Student: What is the starting design, and how does it sit on its target?

The target is a bacterial DUF6504 domain-containing protein, or possibly one domain of it: MVVTIEEQIKVAAVFGGGKVLPRWFVWRGKKYTIAEITYTWKDKEGKETRHHYAVTDGINLYELCYMEHDMSWYLASVEIEGR

The starting design is a 77-residue minibinder: DEEEEIEEIFEDAAEILREMLKESPDVKLGWKPMPNGKAAIYLFDGDEYFAISPVPAKDAKKVVKELAEFALEELSQ

Here is the predicted structure of the unmutated complex.
Amino acid sequence: MVVTIEEQIKVAAVFGGGKVLPRWFVWRGKKYTIAEITYTWKDKEGKETRHHYAVTDGINLYELCYMEHDMSWYLASVEIEGR
Amino acid sequence: DEEEEIEEIFEDAAEILREMLKESPDVKLGWKPMPNGKAAIYLFDGDEYFAISPVPAKDAKKVVKELAEFALEELSQ
Repeated sequence: MVVTIEEQIKVAAVFGGGKVLPRWFVWRGKKYTIAEITYTWKDKEGKETRHHYAVTDGINLYELCYMEHDMSWYLASVEIEGR
Repeated sequence: DEEEEIEEIFEDAAEILREMLKESPDVKLGWKPMPNGKAAIYLFDGDEYFAISPVPAKDAKKVVKELAEFALEELSQ
């Protein structure tokens, strides 16, 4: 089940080689360590370039979105395994 | 002046970072003003930047400690 969130989050990331790689994020007071980035894509809307990351913390799948313009990050969605 | 406050926070933070990053002497602290009274704070090791997403200037010192811990983890593998 995919739950739409669309909340701004705090993210620690590494920038290099033309890439931005998130390592952990904080959402609603809890820290999530990213175990794996499973898929990435980017799009462009006007002046905004958005980088999307499908990531897992070993429990759930999360979609993170990075906004190049102001370096902000959003949690777009969470996919909860049906259990 | 808001800019002078940020400079002071940055100087205090540099001292904290120097102590935490003794094993990584080439790492440099930087910051950049962002929209809405926020600052982007980063560490550069000559190759990569380690950054936490922008925060209000008043939170800069706390974020610098978090950033140093993050960078130490990444540099130690």

Tutor: Its third strand pairs with a target strand, making backbone hydrogen bonds from binder Y49, A51 and S53 to target F15, A13 and V11. Binder F50 and I52 pack against that strand, and P54 rests on target M71. From the binder's second helix, F70 covers target A12, A13 and R23, while E66 and E74 form salt bridges with target K10 and R23, respectively. All the structures and outcomes we discuss are computed, and none is measured experimentally.

Student: The first round makes L17V in the binder's first helix, where leucine has no steady target contact. What happens?

Tutor: Predicted affinity is higher, and this becomes the best design so far. Valine makes no steady contact either, although binder E66 now packs on target W24. The smaller side chain may adjust the binder's internal packing, but that is an inference.

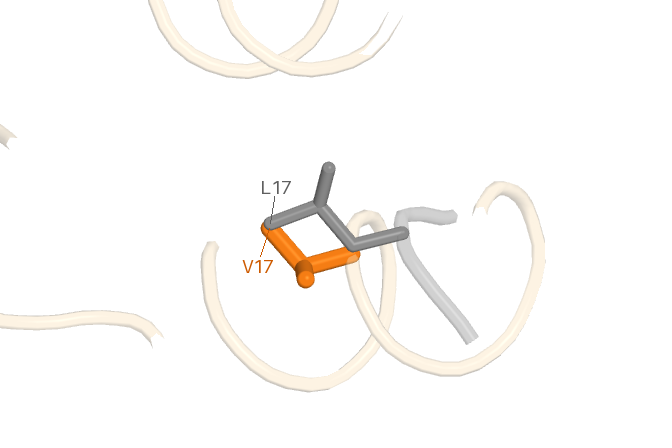
L17V, with no target residue close enough to draw; close-ups show old side chains in gray, new ones in orange and target residues in blue. Dashes in these pictures mark polar contacts in a single prediction; the description keeps to bonds found in a majority of the models.

Student: Next comes Y49M/F70A. Binder Y49 packs on target F15 and bonds to its backbone, and F70 now touches target A12, A13, V14 and R23.

Tutor: The pair is predicted to destabilize the complex severely and is dropped. No reliable binding arrangement emerges. Removing two aromatic rings probably costs much of the packing, though we cannot apportion the loss.

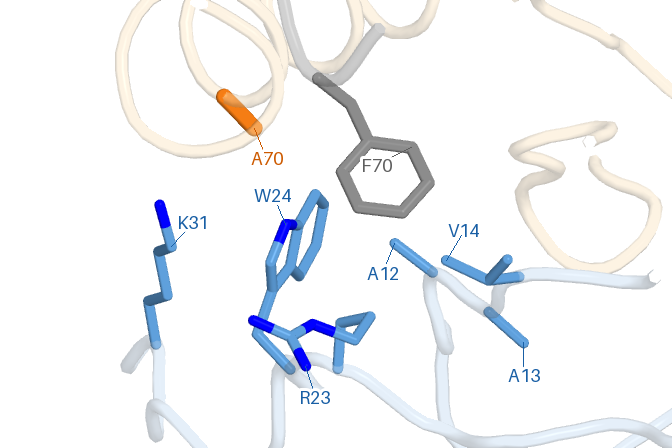
F70A beside target A12, A13, V14, R23 and W24.

Student: What about S53T/V55A, in the loop after the third strand? S53 hydrogen-bonds to the backbone of target V11, while V55 has no lasting contact.

Tutor: The modelled interface improves, and both substitutions are carried forward. T53 keeps the bonds to V11 and adds packing on target K10, while A55 stays out of contact. Threonine retains a hydroxyl and supplies an extra methyl group, a plausible source of the gain, but V55A could contribute too.

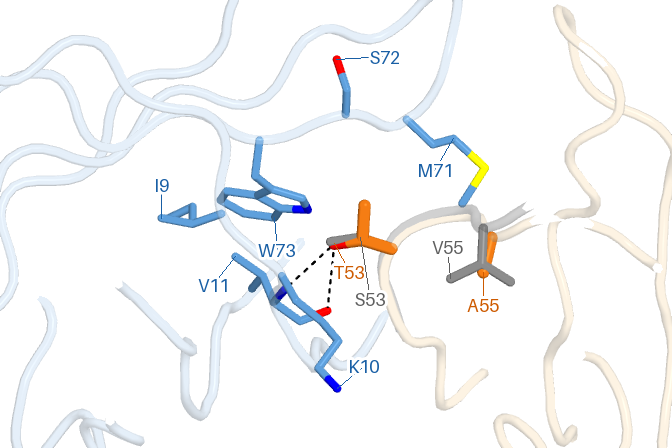
S53T/V55A with target I9, K10, V11, M71, S72 and W73.

Student: P54R/E66Q changes the proline on target M71 and the glutamate that pairs with target K10 and leans on W24. How does it fare?

Tutor: Predicted affinity is far lower, so neither is kept. The binder's placement becomes too uncertain to read contacts from. Glutamine cannot form the salt bridge, and arginine replaces a rigid nonpolar ring with a flexible, charged chain. Either could be responsible.

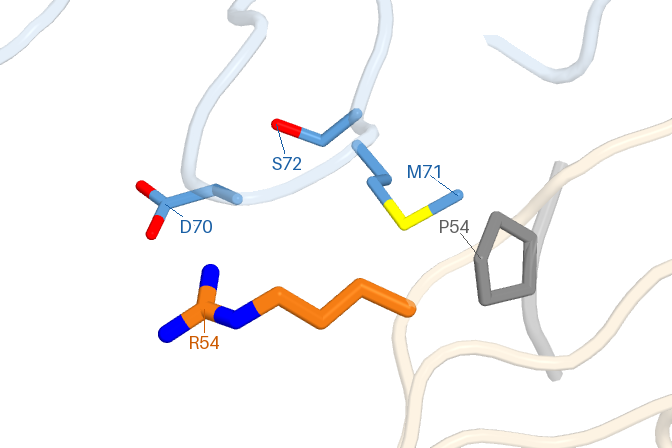
P54R near target D70, M71 and S72.

Student: And I52V/F70Y? Binder I52 packs on target K10, A12 and W24, and F70 on target A12, A13 and R23.

Tutor: That variant is far inferior by the score and is set aside. It has no dependable docked structure. The changes are small, one carbon removed and one hydroxyl added, but both lie over target A12, where the fit may be tight. This round cannot separate them.

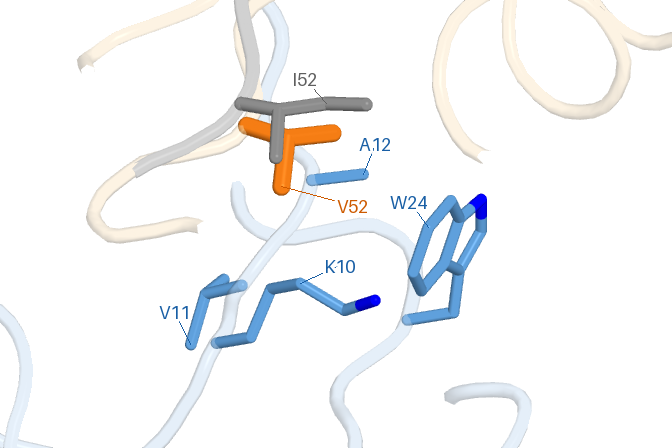
I52V with target K10, V11, A12 and W24.

Student: P33V/Y42M alters the binder's first and second strands. Neither original residue touches the target steadily.

Tutor: Together they are predicted to boost binding, giving a new best design so far. Neither new residue makes steady contact, and the binder actually loses packing from M34 and A40 to target M71, and from E48 to target V14. The contacts don't explain the gain. Valine generally suits a strand better than proline, so a better-formed binder sheet is one possibility.

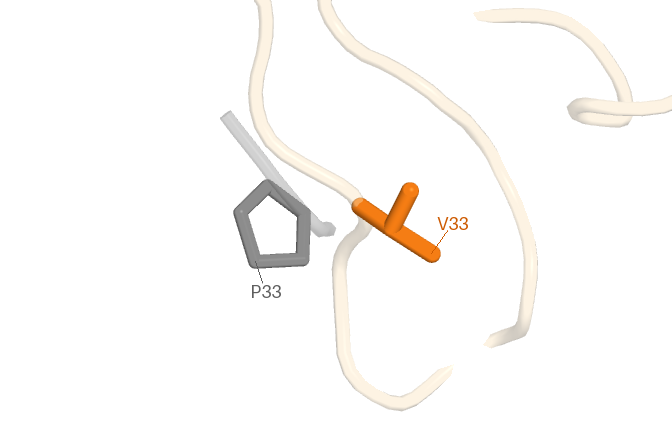
P33V, with no target residue near enough to be shown.

Student: Then I52P/E74S. I52 lies against target K10, A12 and W24, while E74 packs on target V14 and R23 and forms a salt bridge with that arginine.

Tutor: The modelled interface deteriorates sharply, and the pair is discarded. The prediction cannot place the binder with confidence. Proline may distort the pairing strand, and serine has neither the reach nor the charge to replace glutamate.

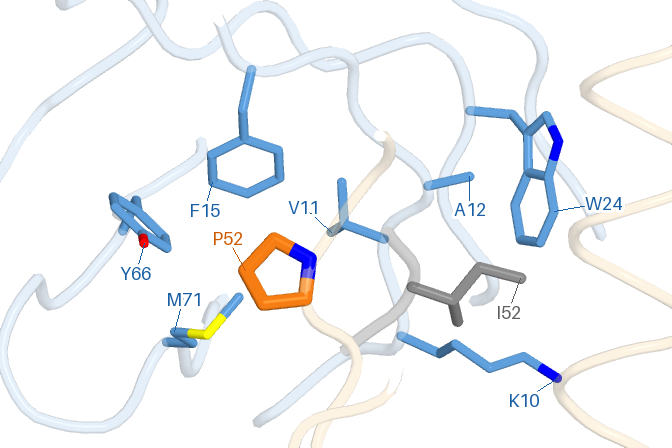
I52P, laid onto the earlier design's pose, near target K10, V11, A12 and W24.

Student: What does T53V/F70M do? T53 touches target K10 and bonds to V11, and F70 covers target A12, A13 and R23.

Tutor: It is predicted to diminish binding greatly, so we keep T53 and F70. No trustworthy complex results. Valine resembles threonine in shape but lacks the hydroxyl that can bond to the target backbone, and methionine lacks a flat ring. Both losses could matter.

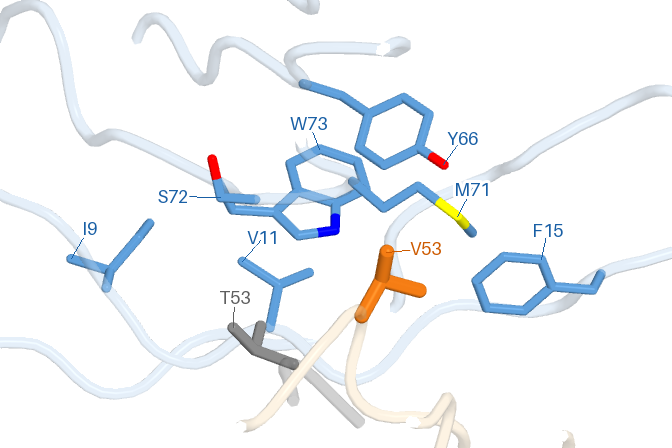
T53V among target I9, V11, M71, S72 and W73.

Student: E48I comes by itself, at a third-strand position that only grazes target V14, F15 and G16.

Tutor: Predicted affinity is essentially unchanged, and E48 stays. Isoleucine brushes the same residues just as lightly. This position seems too peripheral for the switch from charged to hydrophobic to count.

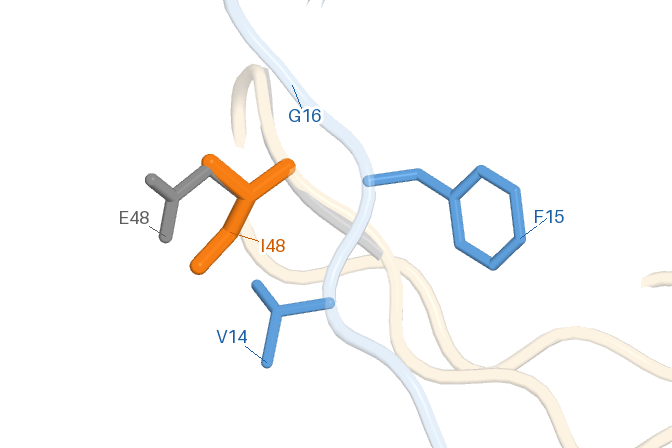
E48I next to target V14, F15 and G16.

Student: How about F50Y/A51F? Binder F50 packs on target V14. A51 bonds to the backbone of target A13 and packs on F15.

Tutor: The variant is much inferior by the score and is not retained. Yet Y50 still touches V14, and F51 keeps alanine's contacts while also reaching target M71. The larger ring at 51 may crowd the paired strands, or the hydroxyl at 50 may be poorly accommodated.

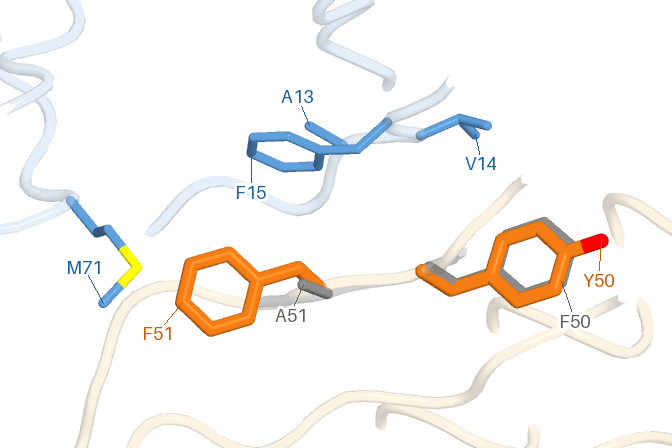
F50Y/A51F with target A13, V14, F15 and M71.

Student: A51I/E74W changes that same alanine, by target A13 and F15, along with the glutamate on target V14 and R23.

Tutor: Predicted affinity is lower, and the best design so far stands. I51 keeps its contacts and adds target M71, and W74 still packs on V14 and R23, but the salt bridge is gone. Binder A40 also gains packing on M71, and E48 and F70 on V14. Apparently this extra packing does not offset the lost charge pair, crowding at 51, or both.

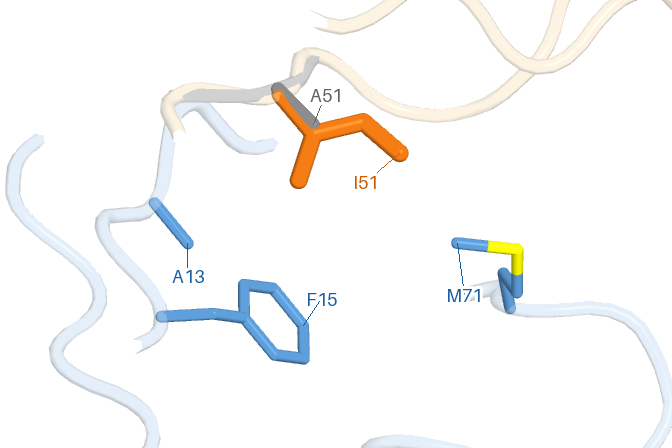
A51I beside target A13, F15 and M71.

Student: What follows from P54E/F70N, replacing the proline on target M71 and the ring over target A12, A13 and R23?

Tutor: They are predicted to destabilize the complex heavily and are left behind. How the binder would sit is unresolved. Both put polar groups where nonpolar rings packed, which probably suits these patches poorly.

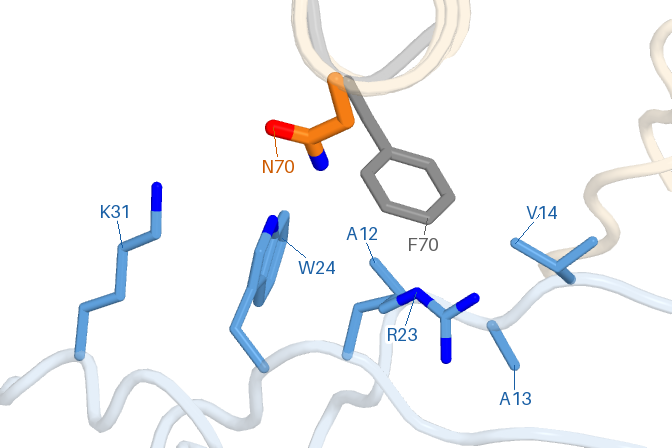
F70N, superimposed on the earlier design's pose, near target A12, A13, V14, R23 and W24.

Student: V17L restores the original leucine, replacing a valine with no steady target contact.

Tutor: The reversal is predicted to diminish binding, so V17 remains. Leucine again makes no steady contact, although binder M34 gains packing on target M71 and N36 a hydrogen bond to target D70. Those gains don't explain the result, but it agrees with the first round: valine is favored here, presumably indirectly.

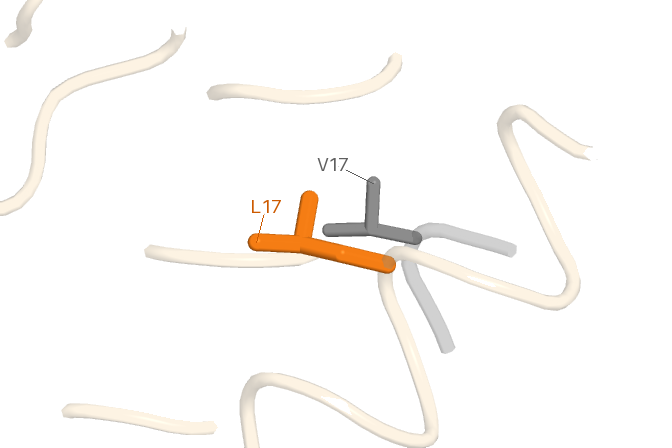
V17L, with no target residue within drawing range.

Student: Now F50I/E66Y. F50 rests on target V14, and binder E66 pairs with target K10 and packs on W24.

Tutor: The modelled interface deteriorates badly, and neither substitution is adopted. I50 still touches V14, but the tyrosine has no steady contact. Binder I52 also loses target K10, and E74 loses V14. Removing the salt bridge may loosen the site, though the missing ring at 50 could share the blame.

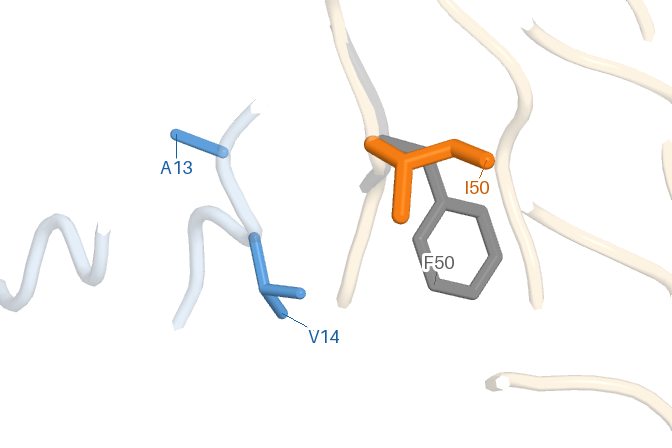
F50I with target A13 and V14.

Student: What does F70Y do alone? The phenylalanine sits on target A12, A13 and R23.

Tutor: Predicted affinity falls a long way, so F70 stays. Y70 hydrogen-bonds to target R23 and packs on R23 and W24, but leaves both alanines. Binder E74 loses its packing and its salt bridge, while E48 picks up target V14. The hydroxyl seems to draw the ring off its nonpolar patch and disrupt the neighboring charge pair. This substitution could by itself account for the earlier I52V/F70Y result.

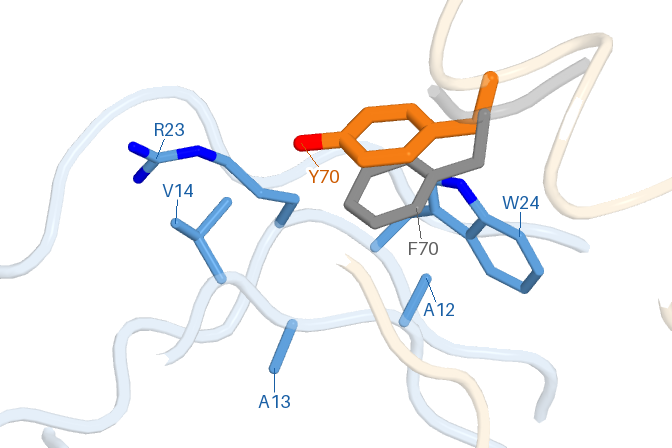
F70Y against target A12, A13, V14, R23 and W24.

Student: M20Q/L72K changes one residue in each binder helix, neither in steady contact with the target.

Tutor: The two designs are about level by the score, and the existing one is retained. Q20 and K72 make no steady contacts either, so polar side chains appear tolerated at these positions away from the interface.

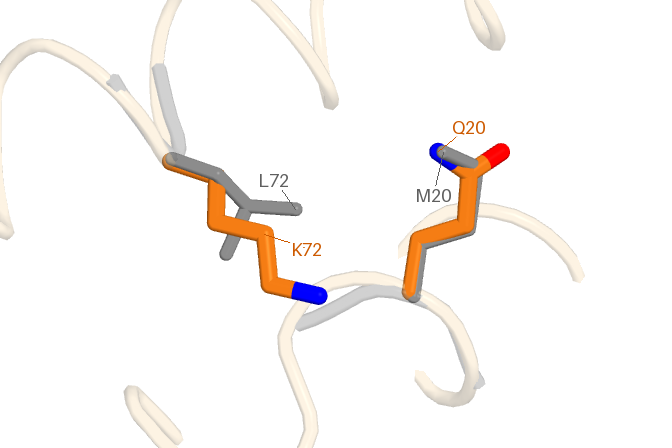
M20Q/L72K, with no target residue close enough to appear.

Student: And M34N/F70M? M34 only brushes target D70, while binder F70 packs on target A12, A13 and R23.

Tutor: This pair is predicted to diminish binding substantially and is not carried forward. N34 remains marginal, and M70 reaches the same three residues, but binder T53 loses target K10 and E74 loses V14. A flexible methionine probably supports the interface less well than the ring, although M34N is not tested separately.

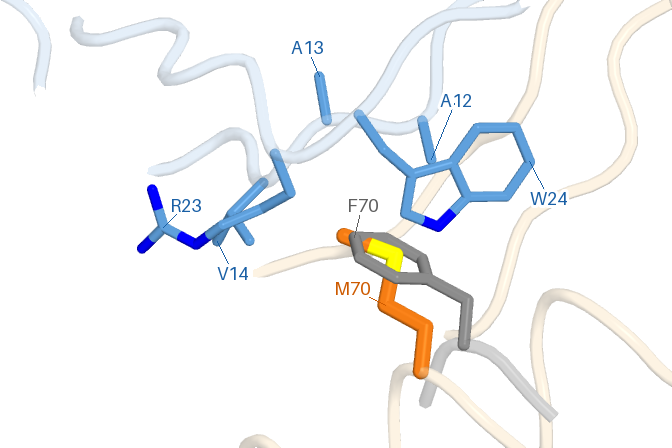
F70M with target A12, A13, V14, R23 and W24.

Student: In A40V/I52K, the alanine is in faint contact with target M71, and the isoleucine packs on target K10, A12 and W24.

Tutor: Predicted affinity is much lower, so both are dropped. V40 packs on M71, and E48 gains target V14. K52 keeps A12 and W24 but loses K10, and binder E66 loses both its salt bridge and its W24 contact. A positive charge beside target K10 may repel it and compete for E66, though V40 could also play a part.

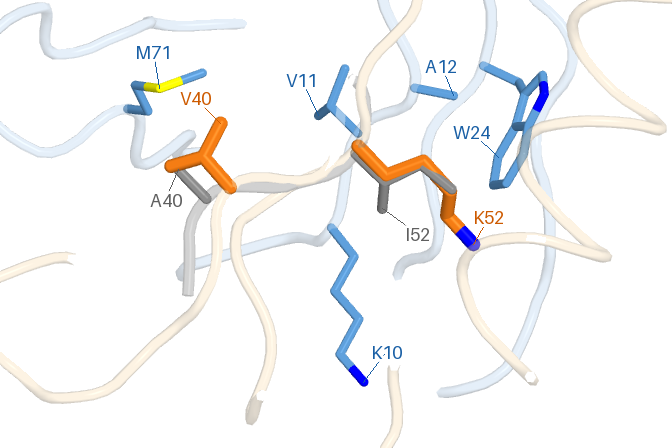
A40V/I52K with target K10, V11, A12, W24 and M71.

Student: What about D47I/P54Y? Binder D47, in a loop, skims target F15 and G16, and P54 packs on target M71.

Tutor: The combination is predicted to destabilize the complex strongly and is set aside. No convincing bound position is found. Tyrosine may be too bulky, or the loop may need proline's rigidity, but losing the aspartate could disturb its own loop too.

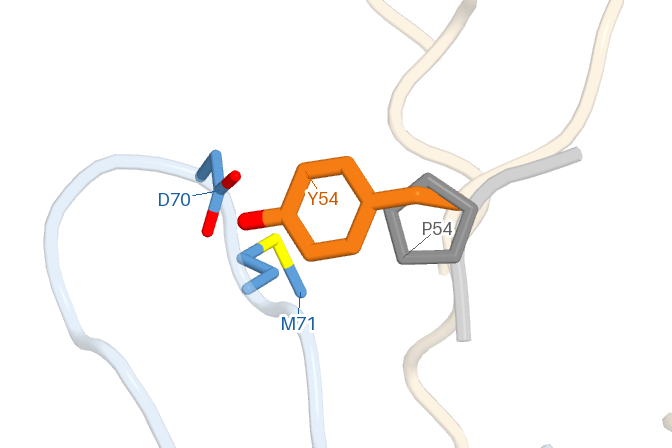
P54Y, placed on the earlier design's pose, beside target D70 and M71.

Student: Which design comes out best overall?

Tutor: The one carrying L17V, P33V, Y42M, S53T and V55A. It is far superior to the start by the score, and its interface is predicted with confidence.

Its sequence is: DEEEEIEEIFEDAAEIVREMLKESPDVKLGWKVMPNGKAAIMLFDGDEYFAITPAPAKDAKKVVKELAEFALEELSQ

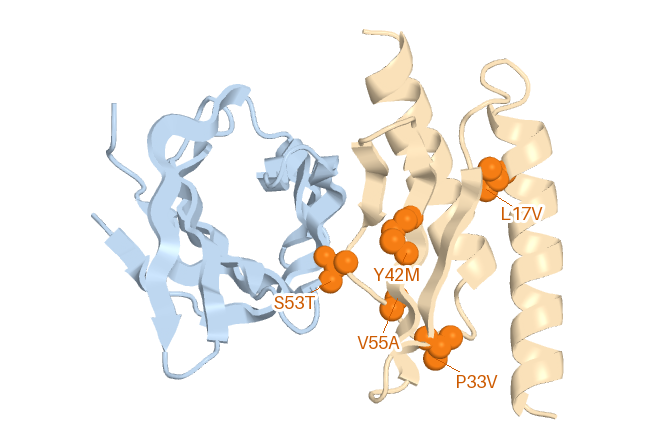
The whole final complex, with the target pale blue, the binder pale orange and side chains that differ from the start as orange spheres.

Student: So what does this target want from a binder?

Tutor: The predictions favor a strand that pairs with target V11, A13 and F15 through binder positions 53, 51 and 49. Along it, they favor aromatic Y49 and F50 on target F15 and V14, a small A51, and hydrophobic I52 against target K10, A12 and W24. Threonine at 53 offers both a hydroxyl and packing, and P54 rests on target M71. On the helix, they favor phenylalanine at 70, flanked by glutamates at 66 and 74 for target K10 and R23. Away from the interface, they prefer valine at 17.

The clearest thing to avoid is a hydroxyl on the ring at 70, and every other replacement there also comes in a poorly scoring variant. Bulk at 51, lysine or proline at 52, replacing P54 and removing either salt bridge all look unfavorable, though that evidence comes from paired substitutions. Extra contacts with target M71 do not by themselves raise predicted affinity. The modelled gains come from keeping the core contacts while making modest changes around them.